# Fitting a minibinder around a target's tryptophan

A tryptophan on one of the target's helices offered a broad, flat ring for a binder to lean against, with a tyrosine beside it and acidic side chains nearby. It belonged to a DUF2857 domain-containing protein from Enterobacterales.

The target's sequence: MCIIFLKVRFSIITCQIHRENLRLLLTRAKEVHRQNQMIERCLRLGASIDLLNQYFGMTSLEVSARRRLSGIRGNAGRSQRLSDVQQTELWYRWKEEGMPEPDDPDCLQIMVSCAEKMNVSLTTVWNSVQEWHRDGILNSADRGKYHAG

The starting minibinder, 74 residues long: MSPRRAMELSEEEVDALLAGDLSLVPDEAARVIFFARLFEFYRSQGGRRPSREARRRFLEEVMAELGYVYRPAQ

The predicted pose of the binder on its target:
Amino acid sequence: MCIIFLKVRFSIITCQIHRENLRLLLTRAKEVHRQNQMIERCLRLGASIDLLNQYFGMTSLEVSARRRLSGIRGNAGRSQRLSDVQQTELWYRWKEEGMPEPDDPDCLQIMVSCAEKMNVSLTTVWNSVQEWHRDGILNSADRGKYHAG
Amino acid sequence: MSPRRAMELSEEEVDALLAGDLSLVPDEAARVIFFARLFEFYRSQGGRRPSREARRRFLEEVMAELGYVYRPAQ
């Protein structure tokens, strides 16, 4: 009697542990898949090595391998020249999204969305945001200092 | 002989414009010109905080290009 109950109880606990482990594996598989999808979107949008290194830790060798596997041509990562109209449109889109800092987890998705909507390379968006931050127009501490000053 | 419209800006309005809030510029084409000049201005400053005089000269020059006479509000 007790041996049968102990065997059934052990099997139920083992089944619950396997179910939990399977759920964890599926969750991690979804996260890895989402990350790979984002890397592929970035590559198709012409992401630079610097961008892919910052957000995904990819080396130049890994980027080159991924570009070849995705069929991406040798001008990948080149910045485009934006017209004054395009620069102004990019600025408005950036302000509407809250002007996230580069280390904000949402920043990459916002840049990807801008690049897709405006049909410009992700490197062009990235370089514009970096230039705005470097030159102080995006630096909220500098804006606060002028406002408080 | 086209008289230019005066544009009086408070310190808060100046700060907003220099932070890229283009809502004070009423014409869409003027906003494109203003932002292009603002971007060039910050690039010329090399990431340093612009002096009060540099900000004033920038606004005077850009607003004149847009057909305004810039004056600080008191």
């Amino acid at each position: 009697m007790c041996i049968i109950f102990l065997k059934v109880r052990f099997s139920i606990i083992t089944c619950q542990i396997h179910r939990e482990n399977l759920r964890l594996l599926l969750t991690r598989a979804k996260e890895v898949h989402r990350q790979n999808q984002m890397i592929e979107r970035c590559l198709r949008l012409g992401a630079s090595i610097d961008l892919l290194n910052q957000y995904f830790g990819m080396t130049s060798l890994e980027v080159s391998a991924r570009r070849r596997l995705s069929g991406i041509r040798g001008n990948a990562g080149r910045s485009q020249r934006l017209s004054d109209v395009q620069q102004t449109e990019l600025w408005y889109r950036w302000k509407e999204e809250g002007m996230p800092e580069p280390d904000d987890p949402d920043c990459l998705q916002i840049m990807v969305s801008c690049a897709e909507k405006m049909n410009v390379s992700l490197t062009t968006v990235w370089n514009s945001v970096q230039e705005w931050h470097r030159d102080g127009i995006l630096n909220s501490a500098d804006r606060g200092k002028y406002h408080a000053g | 002989m086209s008289p230019r419209r005066a544009m009086e800006l408070s310190e808060e309005e100046v700060d907003a414009l220099l932070a890229g809030d283009l809502s004070l510029v009423p014409d869409e084409a003027a906003r494109v010109i203003f932002f292009a000049r603002l971007f060039e201005f910050y690039r010329s400053q090399g990431g340093r905080r612009p002096s009060r005089e540099a900000r004033r000269r920038f606004l005077e020059e850009v607003m004149a290009e847009l057909g305004y006479v810039y004056r600080p509000a008191q």

All structures and outcomes here were computed, with each replacement's effect inferred from a predicted complex instead of measured.

The binder initially met the target mainly through its second helix. Its F35 lay against that tryptophan, target W91, with binder residues V32, L38, F39, Y42 and R43 extending the contact. In a binder loop, L22 rested on target Y92 and the backbone of G20 hydrogen-bonded to target W91. A script chose the replacements, and each candidate was compared with the working design, the best one so far.

## 1. A36->G

The first replacement removed the methyl group of binder A36, which grazed target D84 from the second helix. Predicted affinity was lower, and the binder could not be placed reliably. Glycine's flexibility probably weakened the helix. The starting sequence remained the working design.

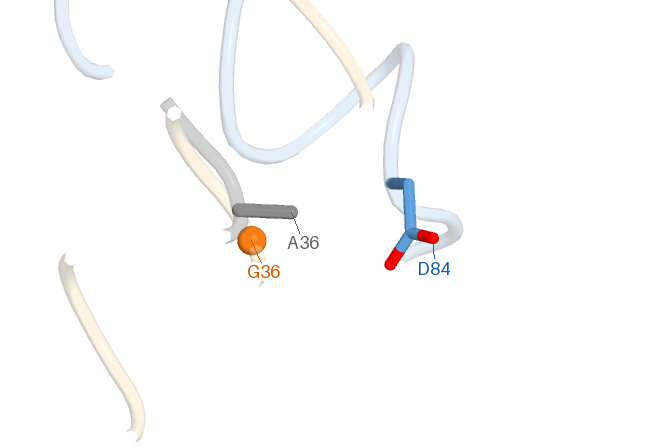
A36->G beside target D84, with the old side chain in gray, the new residue in orange and the target in blue. Only one of the repeated predictions is pictured each time, with dashes for its possible hydrogen bonds; the text counts only contacts that most of the models share.

## 2. F35->A, A36->L and F39->E

Binder F35 lay against target Q87, T88, W91 and I137, A36 brushed D84, and F39 met Q87, E131 and W132. Replacing all three put the candidate behind in the prediction, with no dependable binding arrangement. Losing two aromatic rings was a plausible cause, though the effects could not be separated.

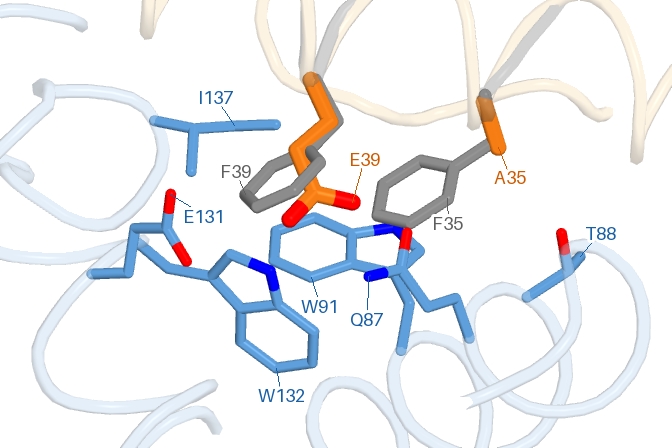
F35->A and F39->E overlaid on the earlier pose, near target Q87, W91 and W132.

## 3. L22->V

Binder L22, the loop residue resting on target Y92, became the shorter valine. This candidate outperformed the starting sequence in silico and became the working design.

V22 only skimmed Y92, but the binder's rings changed partners. F35 gained target Y92 and gave up Q87, while F39 gained W91 and I137 and gave up E131. A smaller loop residue may have let both rings settle onto more hydrophobic surface.

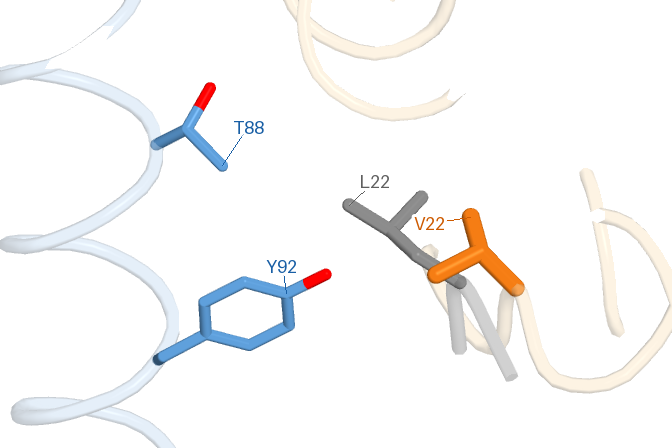
L22->V with target T88 and Y92.

## 4. F39->I

Isoleucine replaced binder F39, now nestled among target Q87, W91, W132 and I137. The change was expected to hurt. I39 made only glancing contact with Q87, E131, W132 and I137, the binder shifted, and its F35 traded Y92 for Q87. Hydrophobicity alone seemed insufficient without the ring's reach and flat face.

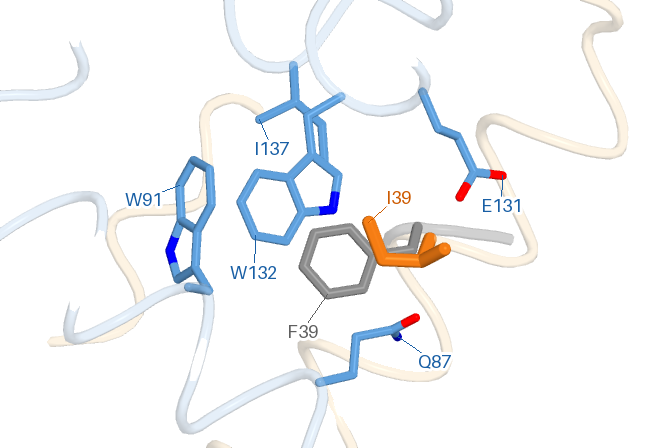
F39->I among target Q87, W91, E131, W132 and I137.

## 5. E11->D, V32->L and Y42->F

Binder E11, in the first helix, had no lasting target contact, while V32 sat against target D84, V85 and T88, and Y42 against I137. The candidate came out far behind in the prediction, its placement uncertain. Although each replacement was conservative, leucine's different branching or the missing tyrosine hydroxyl may have mattered.

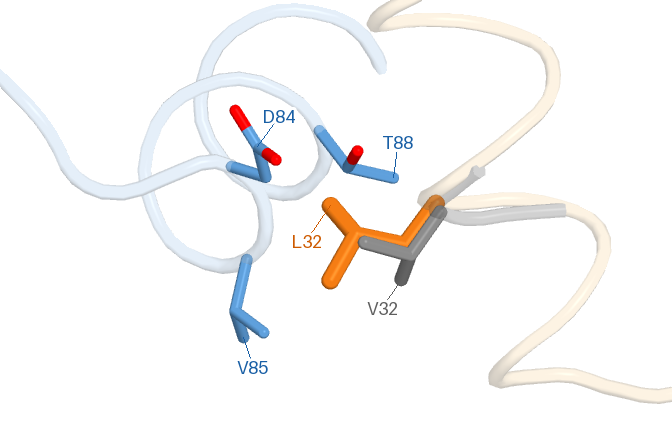
V32->L overlaid on the earlier pose, beside target D84, V85 and T88.

## 6. M7->I, F35->A and F39->E

Binder M7 lay in a strand with no consistent target partner. F35 covered target T88, W91 and Y92, and F39 covered Q87, W91, W132 and I137. Predicted affinity was far lower, and no clear complex emerged. As in candidate 2, stripping both rings from the interface was the likeliest explanation.

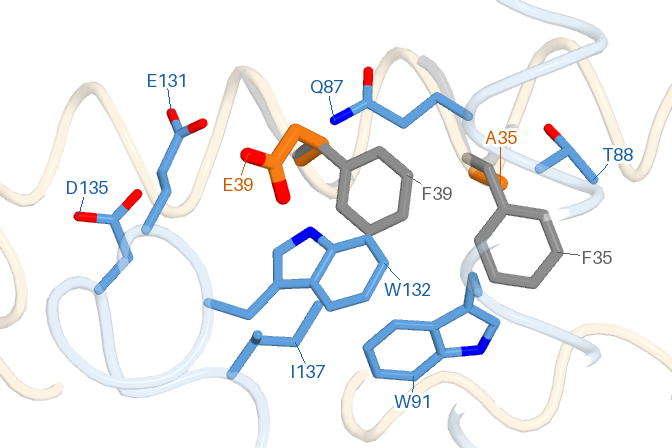
F35->A and F39->E overlaid on the earlier pose, near target T88, W91, W132 and I137.

## 7. V32->I

Isoleucine added one carbon to binder V32, which pressed against target D84, V85 and T88. The candidate underperformed badly in silico, leaving the binder's position unresolved. The known contacts did not explain so large a response to so small a change.

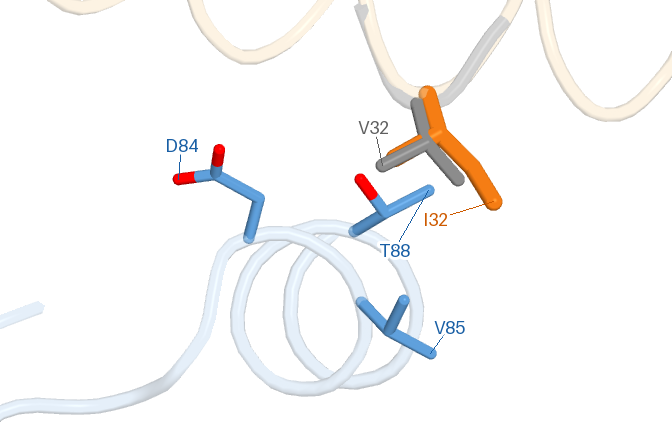
V32->I overlaid on the earlier pose, with target D84, V85 and T88.

## 8. V22->P, E28->S and R31->E

Binder V22 in the loop, and E28 and R31 in the second helix, all lightly touched target Y92. Together, their replacements were expected to hurt greatly, and the docking was uncertain. Proline may have bent the loop, or the altered charges may have unsettled the surroundings of Y92.

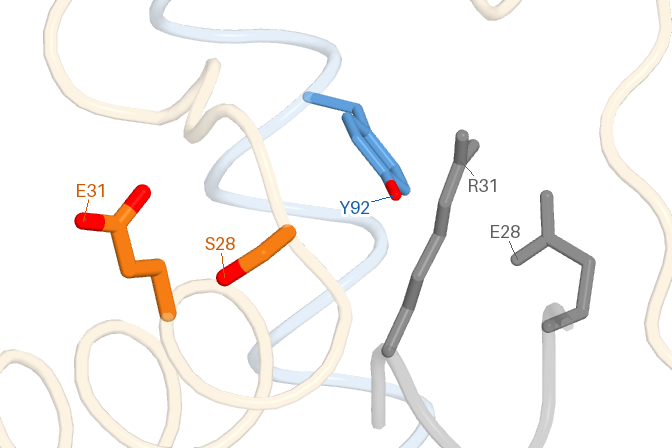
E28->S and R31->E overlaid on the earlier pose, around target Y92.

## 9. A36->R

Binder A36, just within reach of target D84, became a long, positively charged arginine. Predicted affinity was higher, and R36 joined V22 in the working design.

The arginine lay against D84 and formed a salt bridge with it. The gain probably came from pairing an acidic group to which alanine, like glycine, offered no complementary charge.

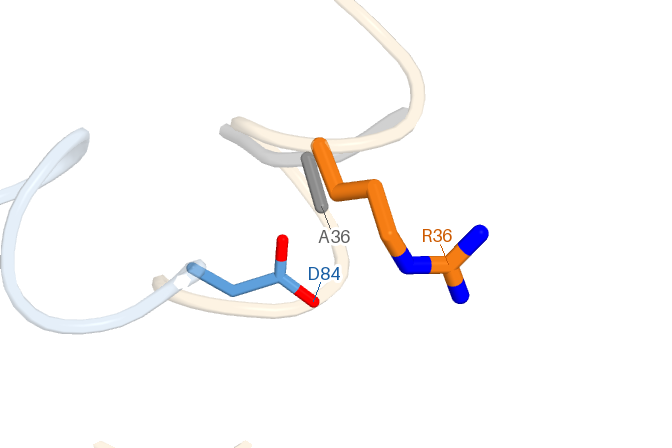
A36->R next to target D84.

## 10. E28->K, V32->A and F35->Y

Binder E28 skimmed target Y92, V32 contacted D84, V85 and T88, and F35 lay over T88, W91 and Y92. This combination fell far behind in the prediction and yielded no trustworthy arrangement. The reversed charge, the lost bulk or the new hydroxyl in a largely hydrophobic contact could each have contributed.

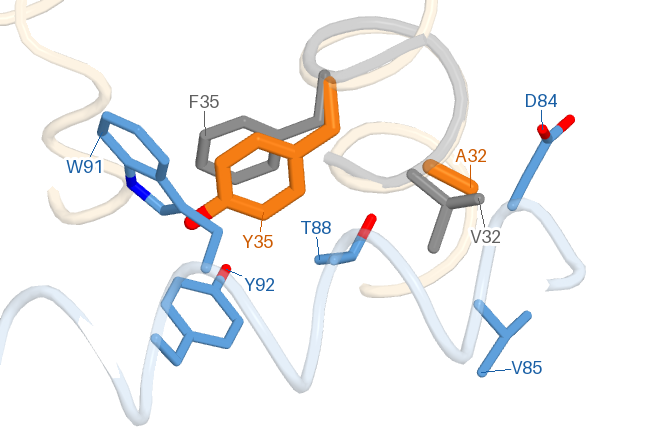
V32->A and F35->Y overlaid on the earlier pose, near target V85, T88, W91 and Y92.

## 11. V32->I

With R36 in place, isoleucine again replaced binder V32 against target D84, V85 and T88. Predicted affinity was about the same, so the working design kept valine.

I32 contacted D84 and T88 but not V85, and binder R49 no longer sat near the like-charged target K145. The contrast with candidate 7 suggested that R36 had made the interface more tolerant of this replacement.

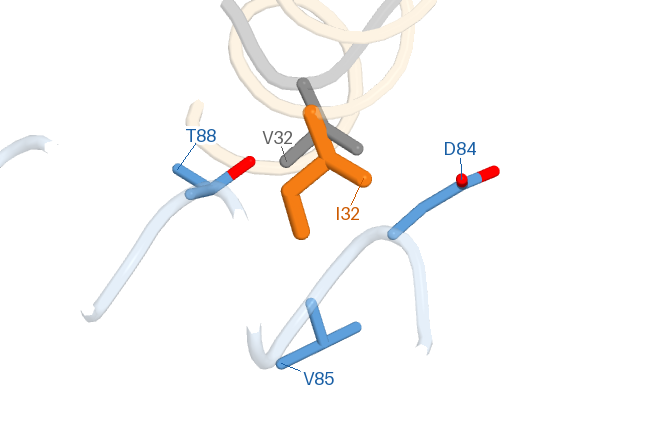
V32->I beside target D84, V85 and T88.

## 12. A19->Q, F35->V and F39->W

Binder A19, in the first helix, hydrogen-bonded through its backbone to target K95, while F35 and F39 shared target W91 and its neighbors. The candidate underperformed by a wide margin in silico and had no well-defined position. Shrinking one central side chain while enlarging the other may have spoiled the fit, even though both stayed hydrophobic.

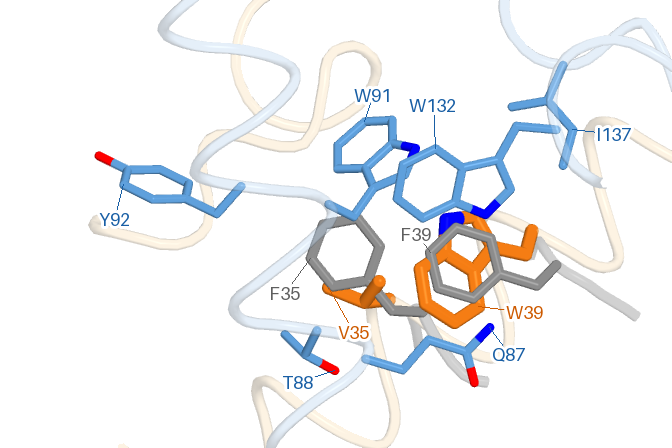
F35->V and F39->W with target Q87, T88, W91, Y92, W132 and I137.

## 13. F39->E

Glutamate replaced binder F39 among target Q87, W91, W132 and I137, this time as the only change. The candidate came out behind in the prediction.

E39 hydrogen-bonded to Q87 and W132 but lost the ring's contacts with W91 and I137. Binder F35 left target Y92 for Q87 and W132. The new hydrogen bonds apparently did not repay the lost packing and the cost of putting a charge in a partly hydrophobic site.

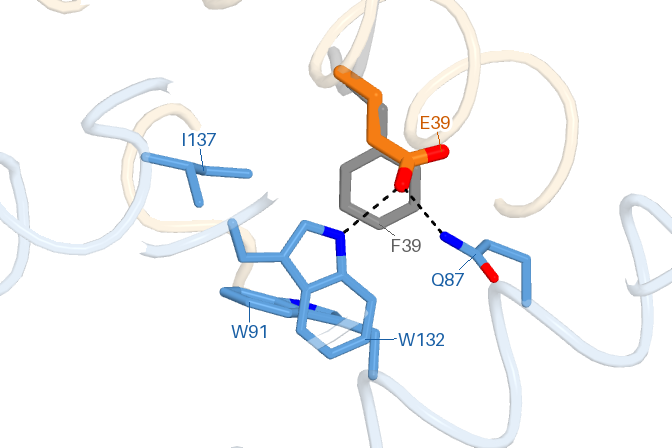
F39->E among target Q87, W91, W132 and I137.

## 14. Y42->L

Leucine replaced binder Y42, which leaned on target I137 farther along the second helix. Predicted affinity was far lower, and the complex was poorly defined. Leucine may have been too short or too differently shaped to cover I137. Phenylalanine had been tried here only alongside other changes, so the roles of ring and hydroxyl remained unclear.

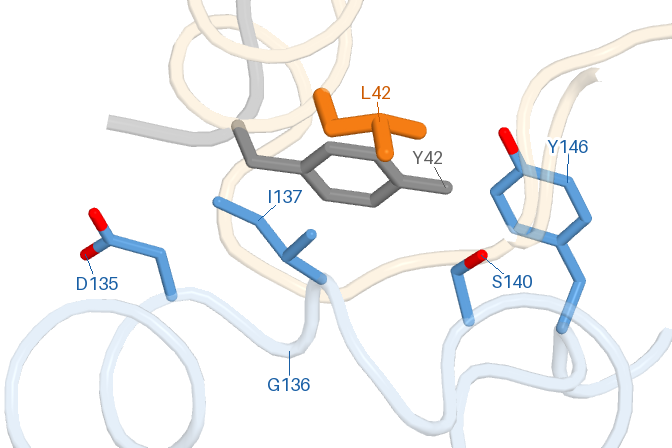
Y42->L near target D135, G136, I137, S140 and Y146.

## 15. E12->K, L18->F and R31->Q

Binder E12 and L18, in the first helix, lacked persistent target contacts, and R31 grazed target T88 and Y92. The three replacements were expected to hurt considerably.

K12 found no steady partner, F18 brushed target I137 and S140, and Q31 brushed Y92. The binder shifted: its R43 gained a salt bridge to D135, but F35 lost Y92, and F39 lost Q87 and W91. Those central losses probably outweighed the gains at the edge.

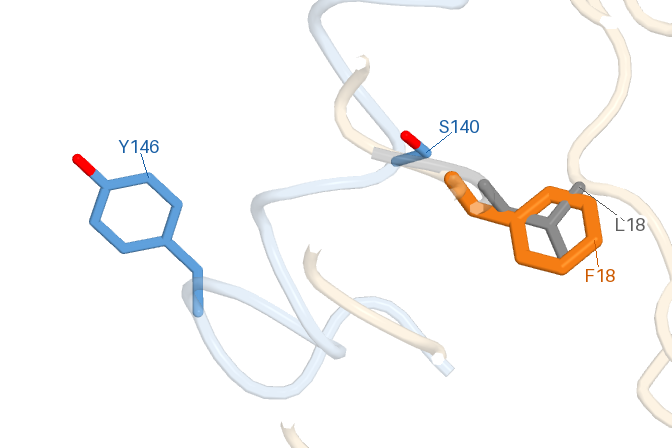
L18->F with target S140 and Y146.

## 16. E28->R

Arginine reversed the charge of binder E28, which made only faint contact with target Y92. This candidate landed far behind in the prediction, without a reliable placement. So light a contact did not explain the result, although repulsion from nearby binder R31 was one possibility.

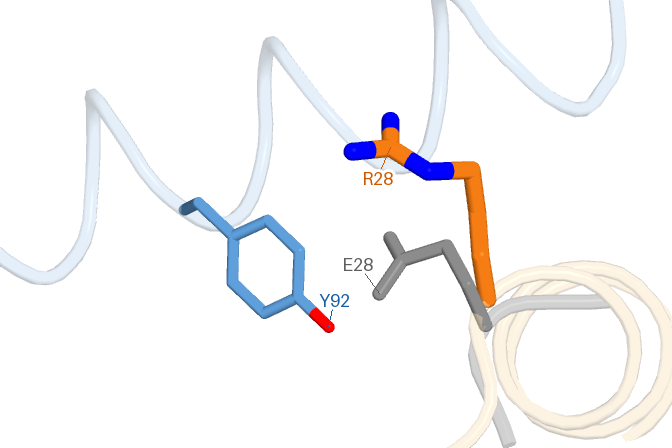
E28->R overlaid on the earlier pose, beside target Y92.

## 17. D15->F, F35->E and R55->Y

Binder D15 in the first helix rested on target Y146, F35 spanned T88, W91 and Y92, and R55 in the third helix had no regular partner. The candidate underperformed severely in silico, and its contacts could not be established. A charge forced against the target's aromatic rings was a likely cause, but it was not tested alone.

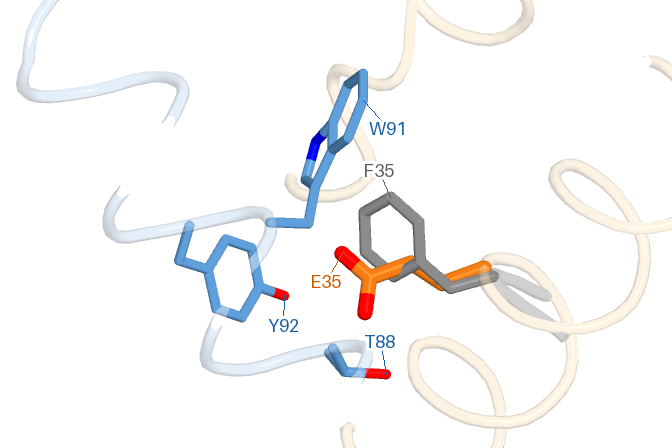
F35->E overlaid on the earlier pose, against target T88, W91 and Y92.

## 18. V32->I, F35->L and L66->I

Binder V32 met target D84, V85 and T88, F35 met T88, W91 and Y92, and L66 in the third helix had no sustained target contact. The candidate came out ahead in the prediction, and all three replacements entered the working design.

I32 sat against D84 and T88, L35 kept the phenylalanine's partners, and I66 stayed off the interface. Position 35 therefore did not require a ring. Because V32->I alone had been neutral, the gain presumably involved the other replacements or the combination, but the contacts did not reveal how.

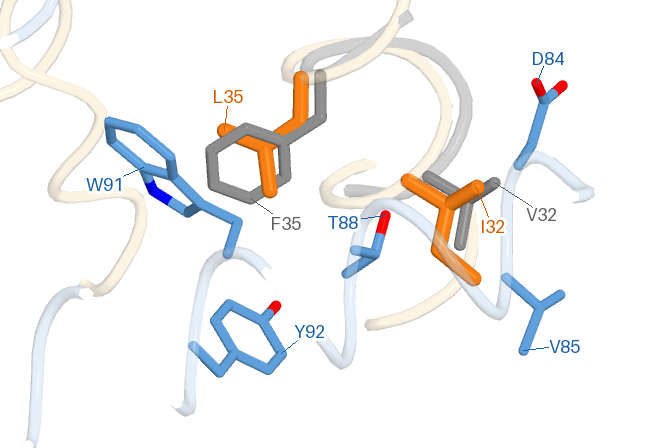
V32->I and F35->L with target D84, V85, T88, W91 and Y92.

## 19. I32->Y

Tyrosine replaced binder I32, which lay against target D84 and T88. Predicted affinity was far lower, so isoleucine stayed.

Y32 contacted V85 and T88 but not D84. Binder E28 also lost a hydrogen bond it had been making to target Y92, while the backbone of V22 gained one. The ring was probably too bulky to fit without disturbing neighboring contacts.

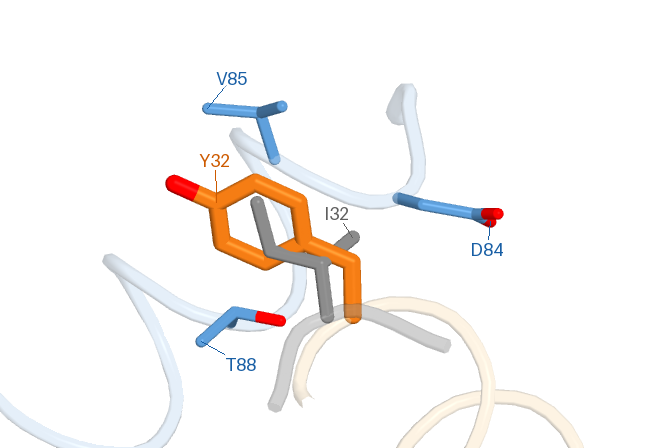
I32->Y beside target D84, V85 and T88.

## The resulting design

The best design overall was candidate 18, carrying L22->V, V32->I, F35->L, A36->R and L66->I. Its predicted affinity was far higher than that of the starting sequence, and its interface was modelled with confidence.

Its sequence: MSPRRAMELSEEEVDALLAGDVSLVPDEAARIIFLRRLFEFYRSQGGRRPSREARRRFLEEVMAEIGYVYRPAQ

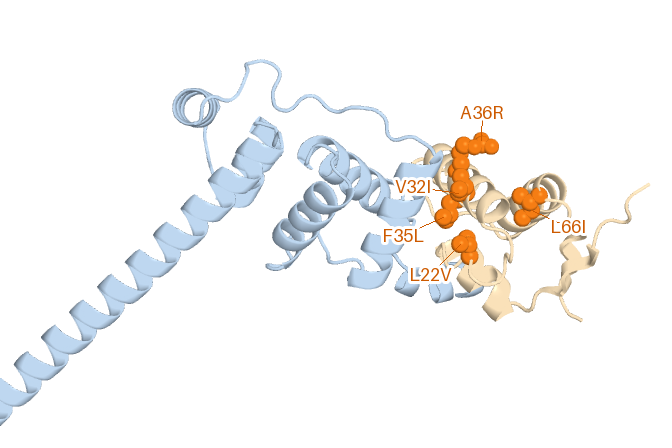
The whole final complex, with the target in pale blue, the binder in pale orange and side chains that differ from the start as orange spheres.

## What this target wants from a binder

The predictions favored a helix with a closely fitted hydrophobic face at binder positions 32, 35, 39 and 42. That meant valine or isoleucine at 32 against target D84 and T88, with isoleucine tolerated only once R36 was present. Leucine or phenylalanine suited position 35, over target T88, W91 and Y92. Phenylalanine was preferred at 39, among target Q87, W91, W132 and I137, and tyrosine at 42, where it joined binder L38 against I137.

Around that face, the predictions favored valine over leucine at binder position 22, and arginine at 36 to pair with target D84. In the final model, binder E28 also hydrogen-bonded to target Y92, binder R43 formed a salt bridge with target E131, and the backbones of binder A19 and G20 hydrogen-bonded to target K95 and W91, respectively.

The single replacements expected to hurt included arginine at 28, tyrosine at 32, glycine at 36, isoleucine or glutamate at 39, and leucine at 42. Smaller or more polar residues than leucine at 35 were also disfavored, though they were tried only in combinations. Overall, the predictions favored new polar contacts when the hydrophobic packing around target W91 stayed intact.